# Editing a minibinder against a DUF4279 protein

The binder covered a surface made mostly of beta strands on a DUF4279 domain-containing protein from Burkholderiales. Exposed aromatic and aliphatic side chains lay beside several acidic ones, and neighboring loops completed the site.

Target sequence: MESNNPPNFITLDVEIVSDEDLTLLANYFEKSAFVLGNQQVGDLYYLSLEPGWSDEEKTPESCARFFVEAIATLPRELKELWDRAKSRTFDFGFESGNVQPYYRGEISQQTLVKVVAVGASVTITIYQLSSPEEGSA

Starting binder, 71 residues: SEELLAEALERMKKKIGKKAPFMPPEEIDLQIELLKQQYEQIEADKKLSPKARAKLLAIVQEMIEILERNQ

Predicted complex (target, then binder):
């Protein structure tokens, strides 16, 4: 029997690429987010963040609002490190569904203005629905 | 929490599984290198319980294997 899985929002991944070590920024965010990566490959440094709370509370709006506020209130030296990055990306991830042939989610105008204000771009990634056997916590 | 972090890494693994067959070779190489460094970081993280460390390492290793199959 096939379960009904409407399209859904997975999470927001914030990705930073810099030519400077991002560890101080990573340490700051460990208090309230998951640091999924803080690495160096060649001359570039990569930081990957996700919200640090449960999936049932996550929407595109709530995740974006959390990060724009956190970034806007960074201590001066950390904000400068963020601003000097080569790229700063908000990647909104969605899973397609097998029922309900559309997804609708809103990011408010106020939040979008703040995403631009912190110098971030937006990407949208839509993944094919996973089989139930592949979904584990 | 350690459980929520494991859930985040499982989501990352699912994403990699869906993307890997279509990734350019240079992107695959980059992602493998990033994951190998993450593996070393988790191995060295003395704040993790032994059980959580083992679980997180297994997830990261699985991601590396997925990417290596698509090289």
């Amino acid at each position: 029997m096939e379960s009904n899985n409407p399209p859904n929002f997975i999470t927001l991944d914030v990705e930073i690429v810099s030519d400077e070590d991002l560890t101080l920024l990573a340490n700051y965010f460990e208090k309230s987010a998951f640091v999924l990566g803080n690495q160096q490959v060649g001359d570039l440094y990569y930081l990957s963040l996700e919200p640090g709370w449960s999936d049932e509370e996550k929407t595109p709006e709530s995740c974006a609002r959390f990060f724009v506020e956190a970034i806007a209130t960074l201590p001066r030296e950390l904000k400068e490190l963020w601003d000097r990055a080569k790229s700063r990306t908000f990647d909104f991830g969605f899973e397609s569904g097998n029922v309900q042939p559309y997804y609708r989610g809103e990011i408010s105008q106020q939040t979008l203005v703040k995403v631009v204000a912190v110098g971030a771009s937006v990407t949208i990634t839509i993944y094919q629905l996973s089989s139930p056997e592949e979904g584990s916590a | 929490s350690e459980e929520l972090l494991a859930e985040a890494l499982e989501r990352m693994k699912k994403k990699i599984g869906k993307k890997a067959p279509f990734m350019p070779p240079e992107e695959i190489d980059l992602q493998i290198e990033l994951l190998k460094q993450q593996y070393e970081q988790i191995e060295a993280d003395k704040k993790l319980s032994p059980k959580a460390r083992a679980k997180l390492l297994a997830i990261v290793q699985e991601m590396i294997e997925i990417l290596e199959r698509n090289q």

The binder's first helix ran from target Phe34 and Leu36, past the acidic Asp13 and Glu50, to Tyr127. Its second helix lay along the target strand around Gln39 and reached Val41 and Tyr46.

Every structure and binding effect described here was computed, not measured. In each round, a script edited the best design so far, called the reference, and the edits were carried forward only if the prediction improved.

Round 1. With K14F+K19Y, the predicted interface was far worse than that of the reference, here the starting design. In the first helix, binder Lys14 had only grazed target Ser130 and Ser136, while Lys19 had rested on target Tyr127. The edited binder could not be placed reliably, so there were no new contacts to interpret, and neither edit could be blamed alone.

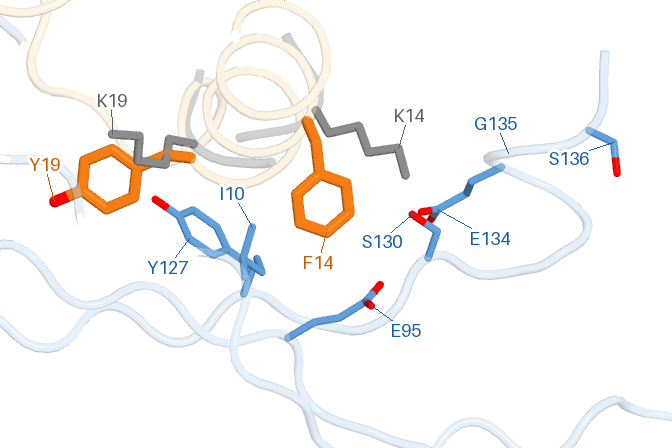
K14F+K19Y near target Ile10, Glu95, Tyr127 and Ser130, with old side chains in gray, new ones in orange and target residues in blue. Only one of the repeated predictions is pictured each time, with dashes for its possible hydrogen bonds; only those that persist from model to model count as bonds in the text.

Round 2. Against the reference, L34A lost on predicted binding. Binder Leu34, in the second helix, had nestled among target Gln39, Val41 and Tyr46 and made a backbone hydrogen bond to Gln39. Alanine kept only the packing against Gln39, probably because a methyl group was too small to cover this patch.

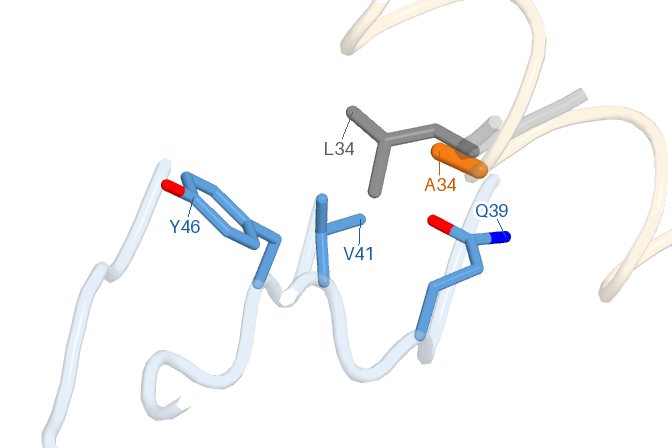
L34A with target Gln39, Val41 and Tyr46.

Round 3. Q37Y made the binder far inferior to the reference in modelled binding. Binder Gln37, also in the second helix, had lain against target Gln39 and hydrogen-bonded to the backbone of Gln40. With tyrosine, no dependable binding arrangement emerged. A bulky ring may have been unable to fit where the slender amide had met the strand.

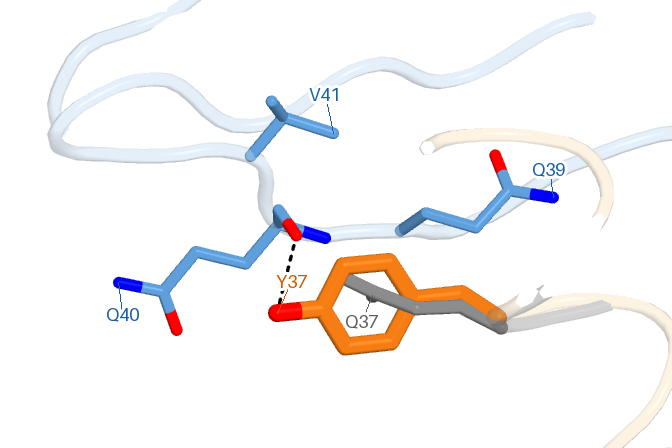
Q37Y beside target Gln39, Gln40 and Val41.

Round 4. The binder with K18E was expected to bind far less avidly than the reference. Binder Lys18, in the first helix, had formed a salt bridge with target Glu95, leaned on Tyr127, and hydrogen-bonded to Ser130 and the Gln128 backbone. The new complex was too uncertain to read, though repulsion between the glutamate and target Glu95 was a plausible cause.

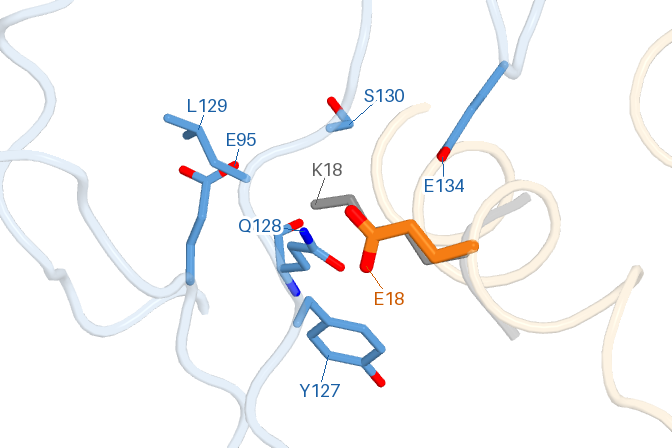
K18E among target Glu95, Tyr127, Gln128 and Ser130.

Round 5. In predicted binding, K14Y was a large improvement over the reference. Where binder Lys14 had hardly reached the target, tyrosine settled against target Ile10, Glu95 and Tyr127 and hydrogen-bonded to Glu95. A ring with a polar tip apparently suited this partly greasy, partly acidic spot. Elsewhere, binder Leu4 gained contact with target Trp53, and binder Lys18 gave up its salt bridge to target Glu95. K14Y was carried forward.

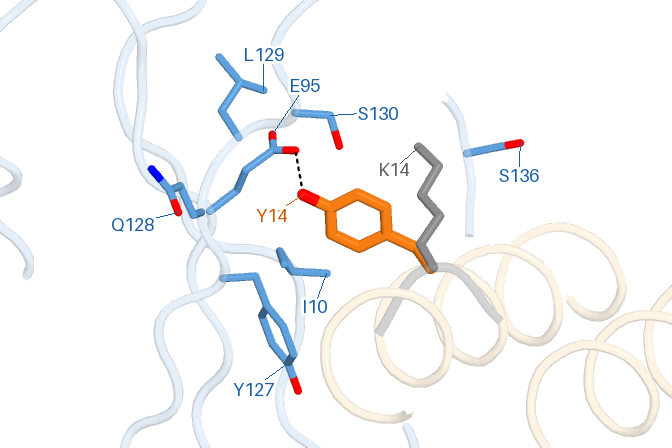
K14Y with target Ile10, Glu95, Tyr127 and Ser130.

Round 6. The computed interface for L34N+Q38L was far worse than that of the new reference. Binder Asn34 still touched target Gln39 and found a hydrogen bond to the Leu36 backbone, but lacked leucine's contacts with Val41 and Tyr46. Binder Gln38 had bonded to that same backbone, whereas Leu38 made no lasting contact. Binder Ala8, Glu33 and Gln37 also lost interactions, suggesting a wider loosening that could not be assigned to either edit.

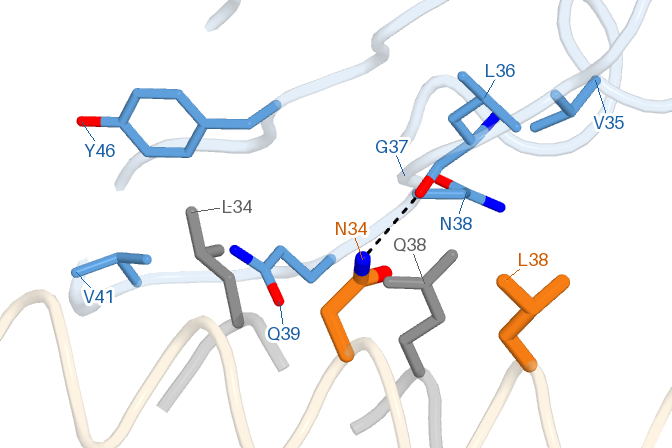
L34N+Q38L along target Leu36, Gln39, Val41 and Tyr46.

Round 7. L34M beat the reference on predicted binding. Binder Met34 preserved the backbone hydrogen bond to target Gln39 and the packing against Gln39 and Tyr46, but no longer engaged Val41. Its flexible, nonpolar chain may have fitted more comfortably, although the contacts alone did not explain the gain. The reference now carried K14Y+L34M.

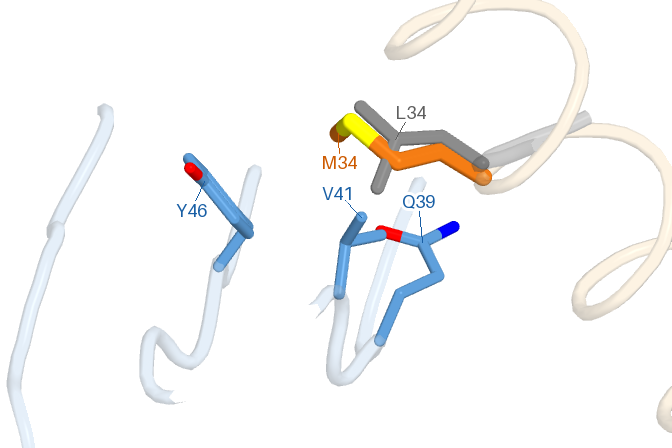
L34M beside target Gln39, Val41 and Tyr46.

Round 8. K18T left the binder inferior to the reference in modelled binding. Binder Thr18 still met target Tyr127, but lysine's hydrogen bonds to Ser130 and the Gln128 backbone disappeared. Threonine was probably too short to reach that target loop, which suggested that lysine was useful even without its earlier salt bridge.

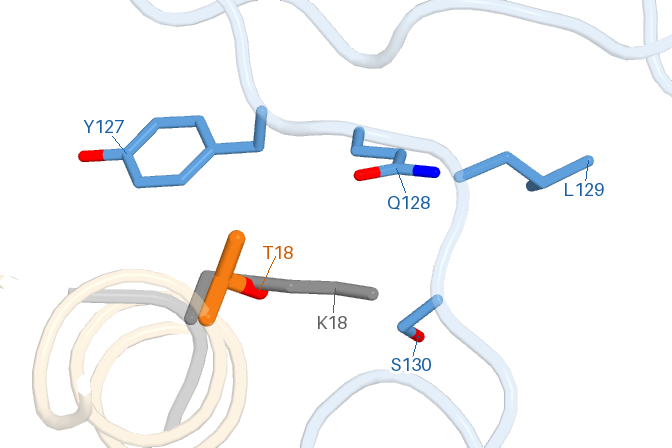
K18T with target Tyr127, Gln128, Leu129 and Ser130.

Round 9. With L5D, the binder was predicted to hold the target far less avidly than the reference did. Binder Leu5, early in the first helix, had sat against target Phe34, which aspartate only brushed. Contacts of binder Leu4 with target Ser54 and binder Ala8 with target Leu36 also went. A carboxylate is costly to pull out of water, and this hydrophobic patch presumably offered little in return.

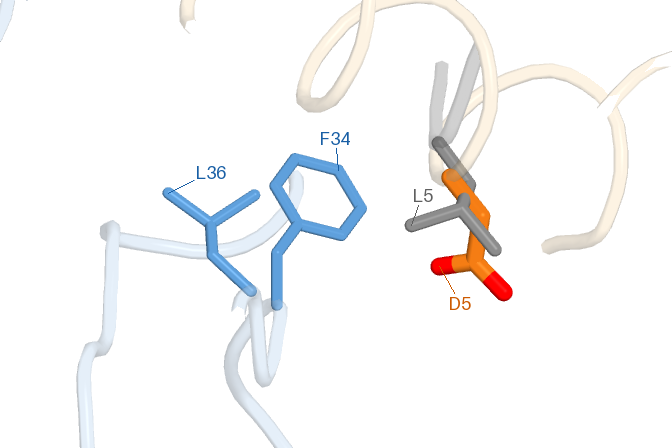
L5D near target Phe34 and Leu36.

Round 10. In computed binding, R11L was a step backward from the reference. Binder Arg11, in the first helix, had touched target Ile10 and formed a salt bridge with Glu50, despite lying near the target's positive Lys58. Leucine escaped that like charge and contacted target Ile10 and Thr11, but this apparently did not repay the lost salt bridge.

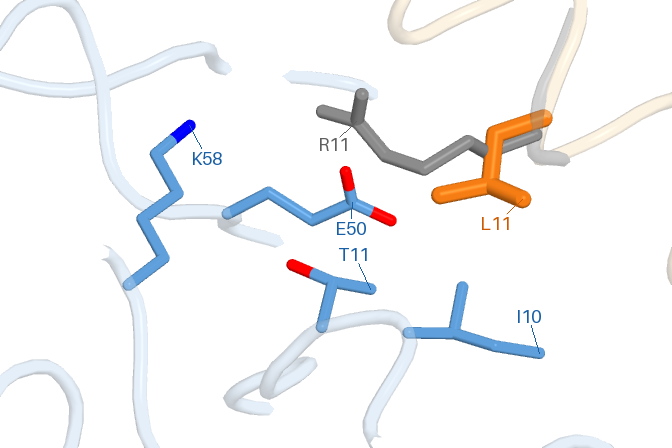
R11L among target Ile10, Thr11, Glu50 and Lys58.

Round 11. R11Q gave a predicted interface far worse than the reference's. Binder Gln11 stayed against target Ile10, but a neutral amide could not replace the charge pairing with Glu50. The losses spread along the helix: binder Leu4, Ala8 and Tyr14 parted from target Ser54, Leu36 and Tyr127, respectively, which may account for the size of the drop.

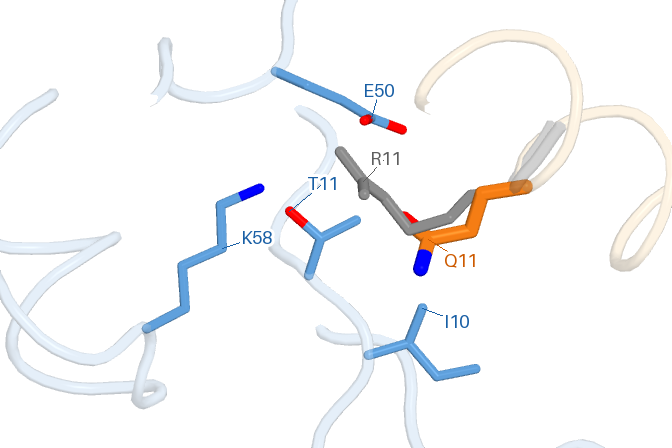
R11Q with target Ile10, Thr11, Glu50 and Lys58.

Round 12. Q38E roughly tied with the reference on predicted binding. Binder Gln38 had hydrogen-bonded to the backbone of target Leu36, while glutamate merely skimmed Leu36, Gly37 and Gln39. Binder Leu4 also left target Ser54, so neither interaction seemed essential. The reference kept its glutamine.

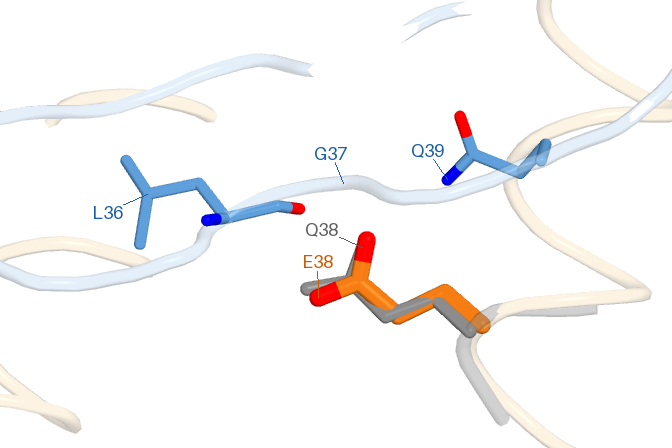
Q38E beside target Leu36, Gly37 and Gln39.

Round 13. In modelled binding, R11N made the design inferior to the reference. Binder Asn11 retained contact with target Ile10 and lost the salt bridge to Glu50. As with leucine and glutamine, the missing positive charge was the likely cost.

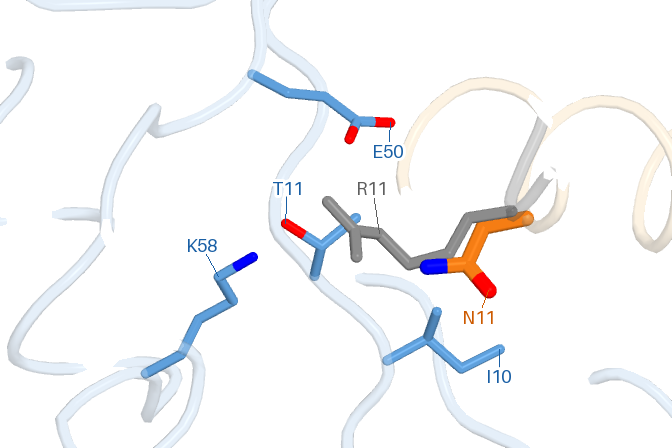
R11N near target Ile10, Thr11, Glu50 and Lys58.

Round 14. The K19F binder was expected to bind far less avidly than the reference. Binder Phe19 rested on target Tyr127, as lysine had. Binder Tyr14 regained a contact with target Ile10 that had lapsed in the reference, and binder Leu4 lost target Ser54. These small shifts did not explain so large a drop.

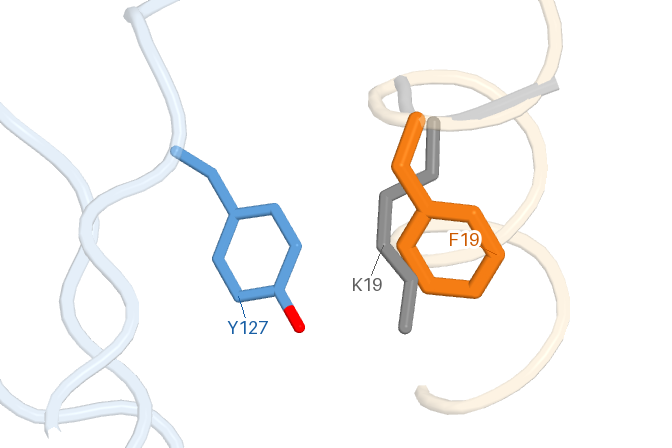
K19F beside target Tyr127.

Round 15. L5F+R11A was a predicted step backward from the reference. Binder Phe5 kept leucine's contact with target Phe34 and extended to Leu36. Binder Ala11 had no stable contact in place of arginine's with target Ile10 and Glu50, and binder Leu4 slipped off target Ser54. The result matched the other replacements of Arg11, but the effect of L5F alone remained unknown.

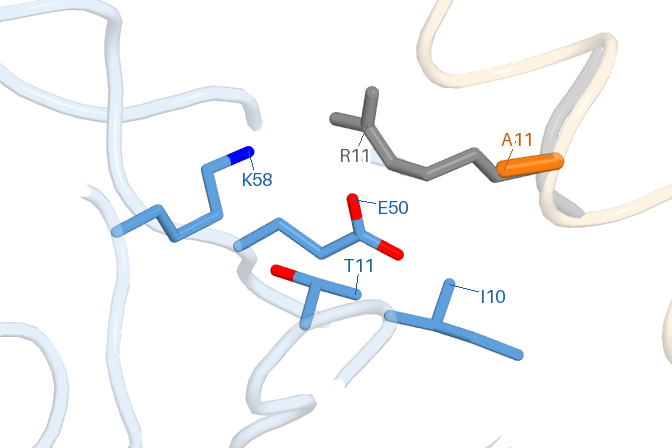
R11A with target Ile10, Thr11, Glu50 and Lys58.

Round 16. With M34A, the computed interface was far worse than that of the reference. Binder Ala34 still touched target Gln39 but lost the backbone hydrogen bond to it and methionine's contact with Tyr46. Binder Leu4 again left target Ser54. As in round 2, the position seemed to need a longer nonpolar side chain.

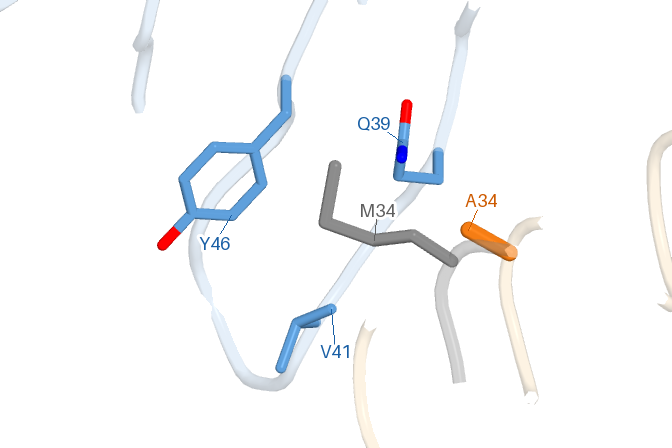
M34A near target Gln39, Val41 and Tyr46.

Round 17. Against the reference, L4I lost heavily on predicted binding. Binder Leu4, near the start of the first helix, had contacted target Phe34 and Ser54, whereas isoleucine contacted Phe34 and Trp53. That exchange offered no clear explanation. Isoleucine branches closer to the backbone, which may have suited the helix or the local fit less well.

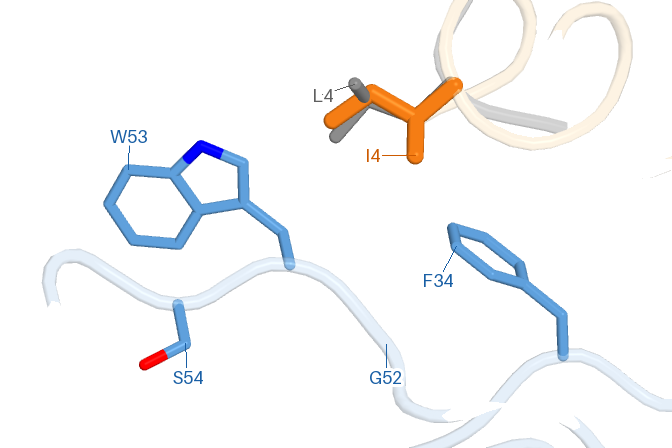
L4I among target Phe34, Gly52, Trp53 and Ser54.

Round 18. L9Y+K19R made the binder superior to the reference in modelled binding. In the first helix, binder Tyr9 lay against target Leu36, which Leu9 had scarcely reached, and binder Arg19 kept lysine's charge and its contact with target Tyr127. Binder Met12 gained contact with target Leu36, and binder Tyr14 with target Ile10. Binder Gln38 moved its hydrogen bond from the target's Leu36 backbone to Gln39, while binder Leu4 left target Ser54. Fuller burial of target Leu36 may have helped, but neither edit was tested alone. Both were kept.

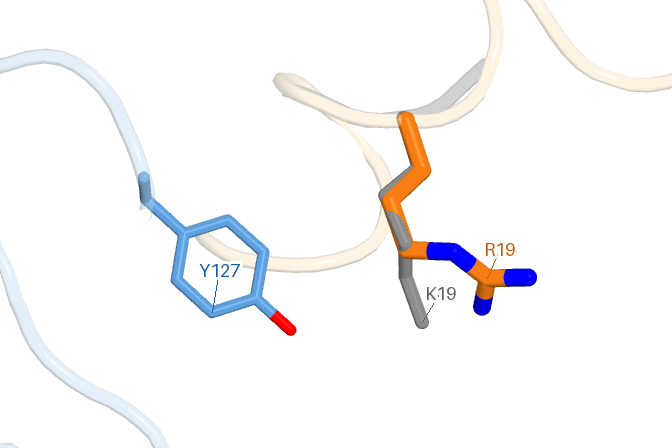
K19R beside target Tyr127.

The best design overall carried L9Y+K14Y+K19R+L34M. It was predicted to bind far better than the start, and its interface was modelled with confidence.

Final binder: SEELLAEAYERMKYKIGKRAPFMPPEEIDLQIEMLKQQYEQIEADKKLSPKARAKLLAIVQEMIEILERNQ

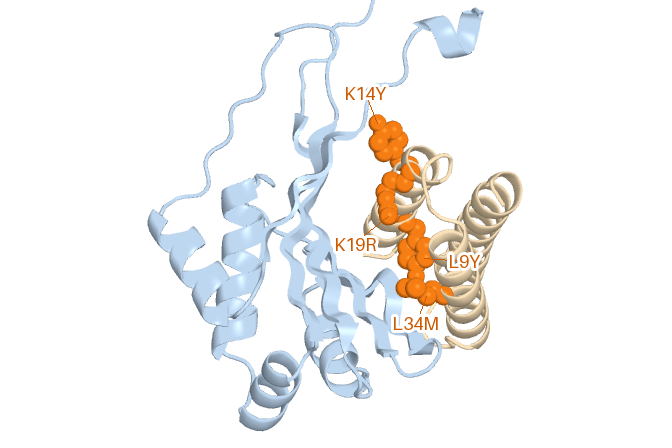
The whole final complex, with the target in pale blue, the binder in pale orange and side chains that differ from the start as orange spheres.

Along the binder's first helix, the predictions favored nonpolar cover for target Phe34 and Leu36, supplied by Leu4, Leu5 and Ala8 and joined in the final design by Tyr9 and Met12. Farther along, they favored long, positive side chains: Arg11 for target Glu50, Lys18 for the target loop at Gln128 and Ser130, and lysine or arginine at position 19 beside target Tyr127. Binder Lys15 paired with target Asp13 and Glu50 but was never varied. The largest predicted gain came from tyrosine at binder position 14, which combined ring packing with a hydrogen bond to target Glu95.

On the second helix, the predictions favored a long nonpolar side chain at position 34, with methionine ahead of leucine, and glutamine at 37 against the target strand. Position 38 tolerated either glutamine or glutamate. They argued against acids at binder positions 5 and 18, neutral replacements at 11, a short side chain at 18 or 34, aromatic rings at 19 and 37, and isoleucine at 4.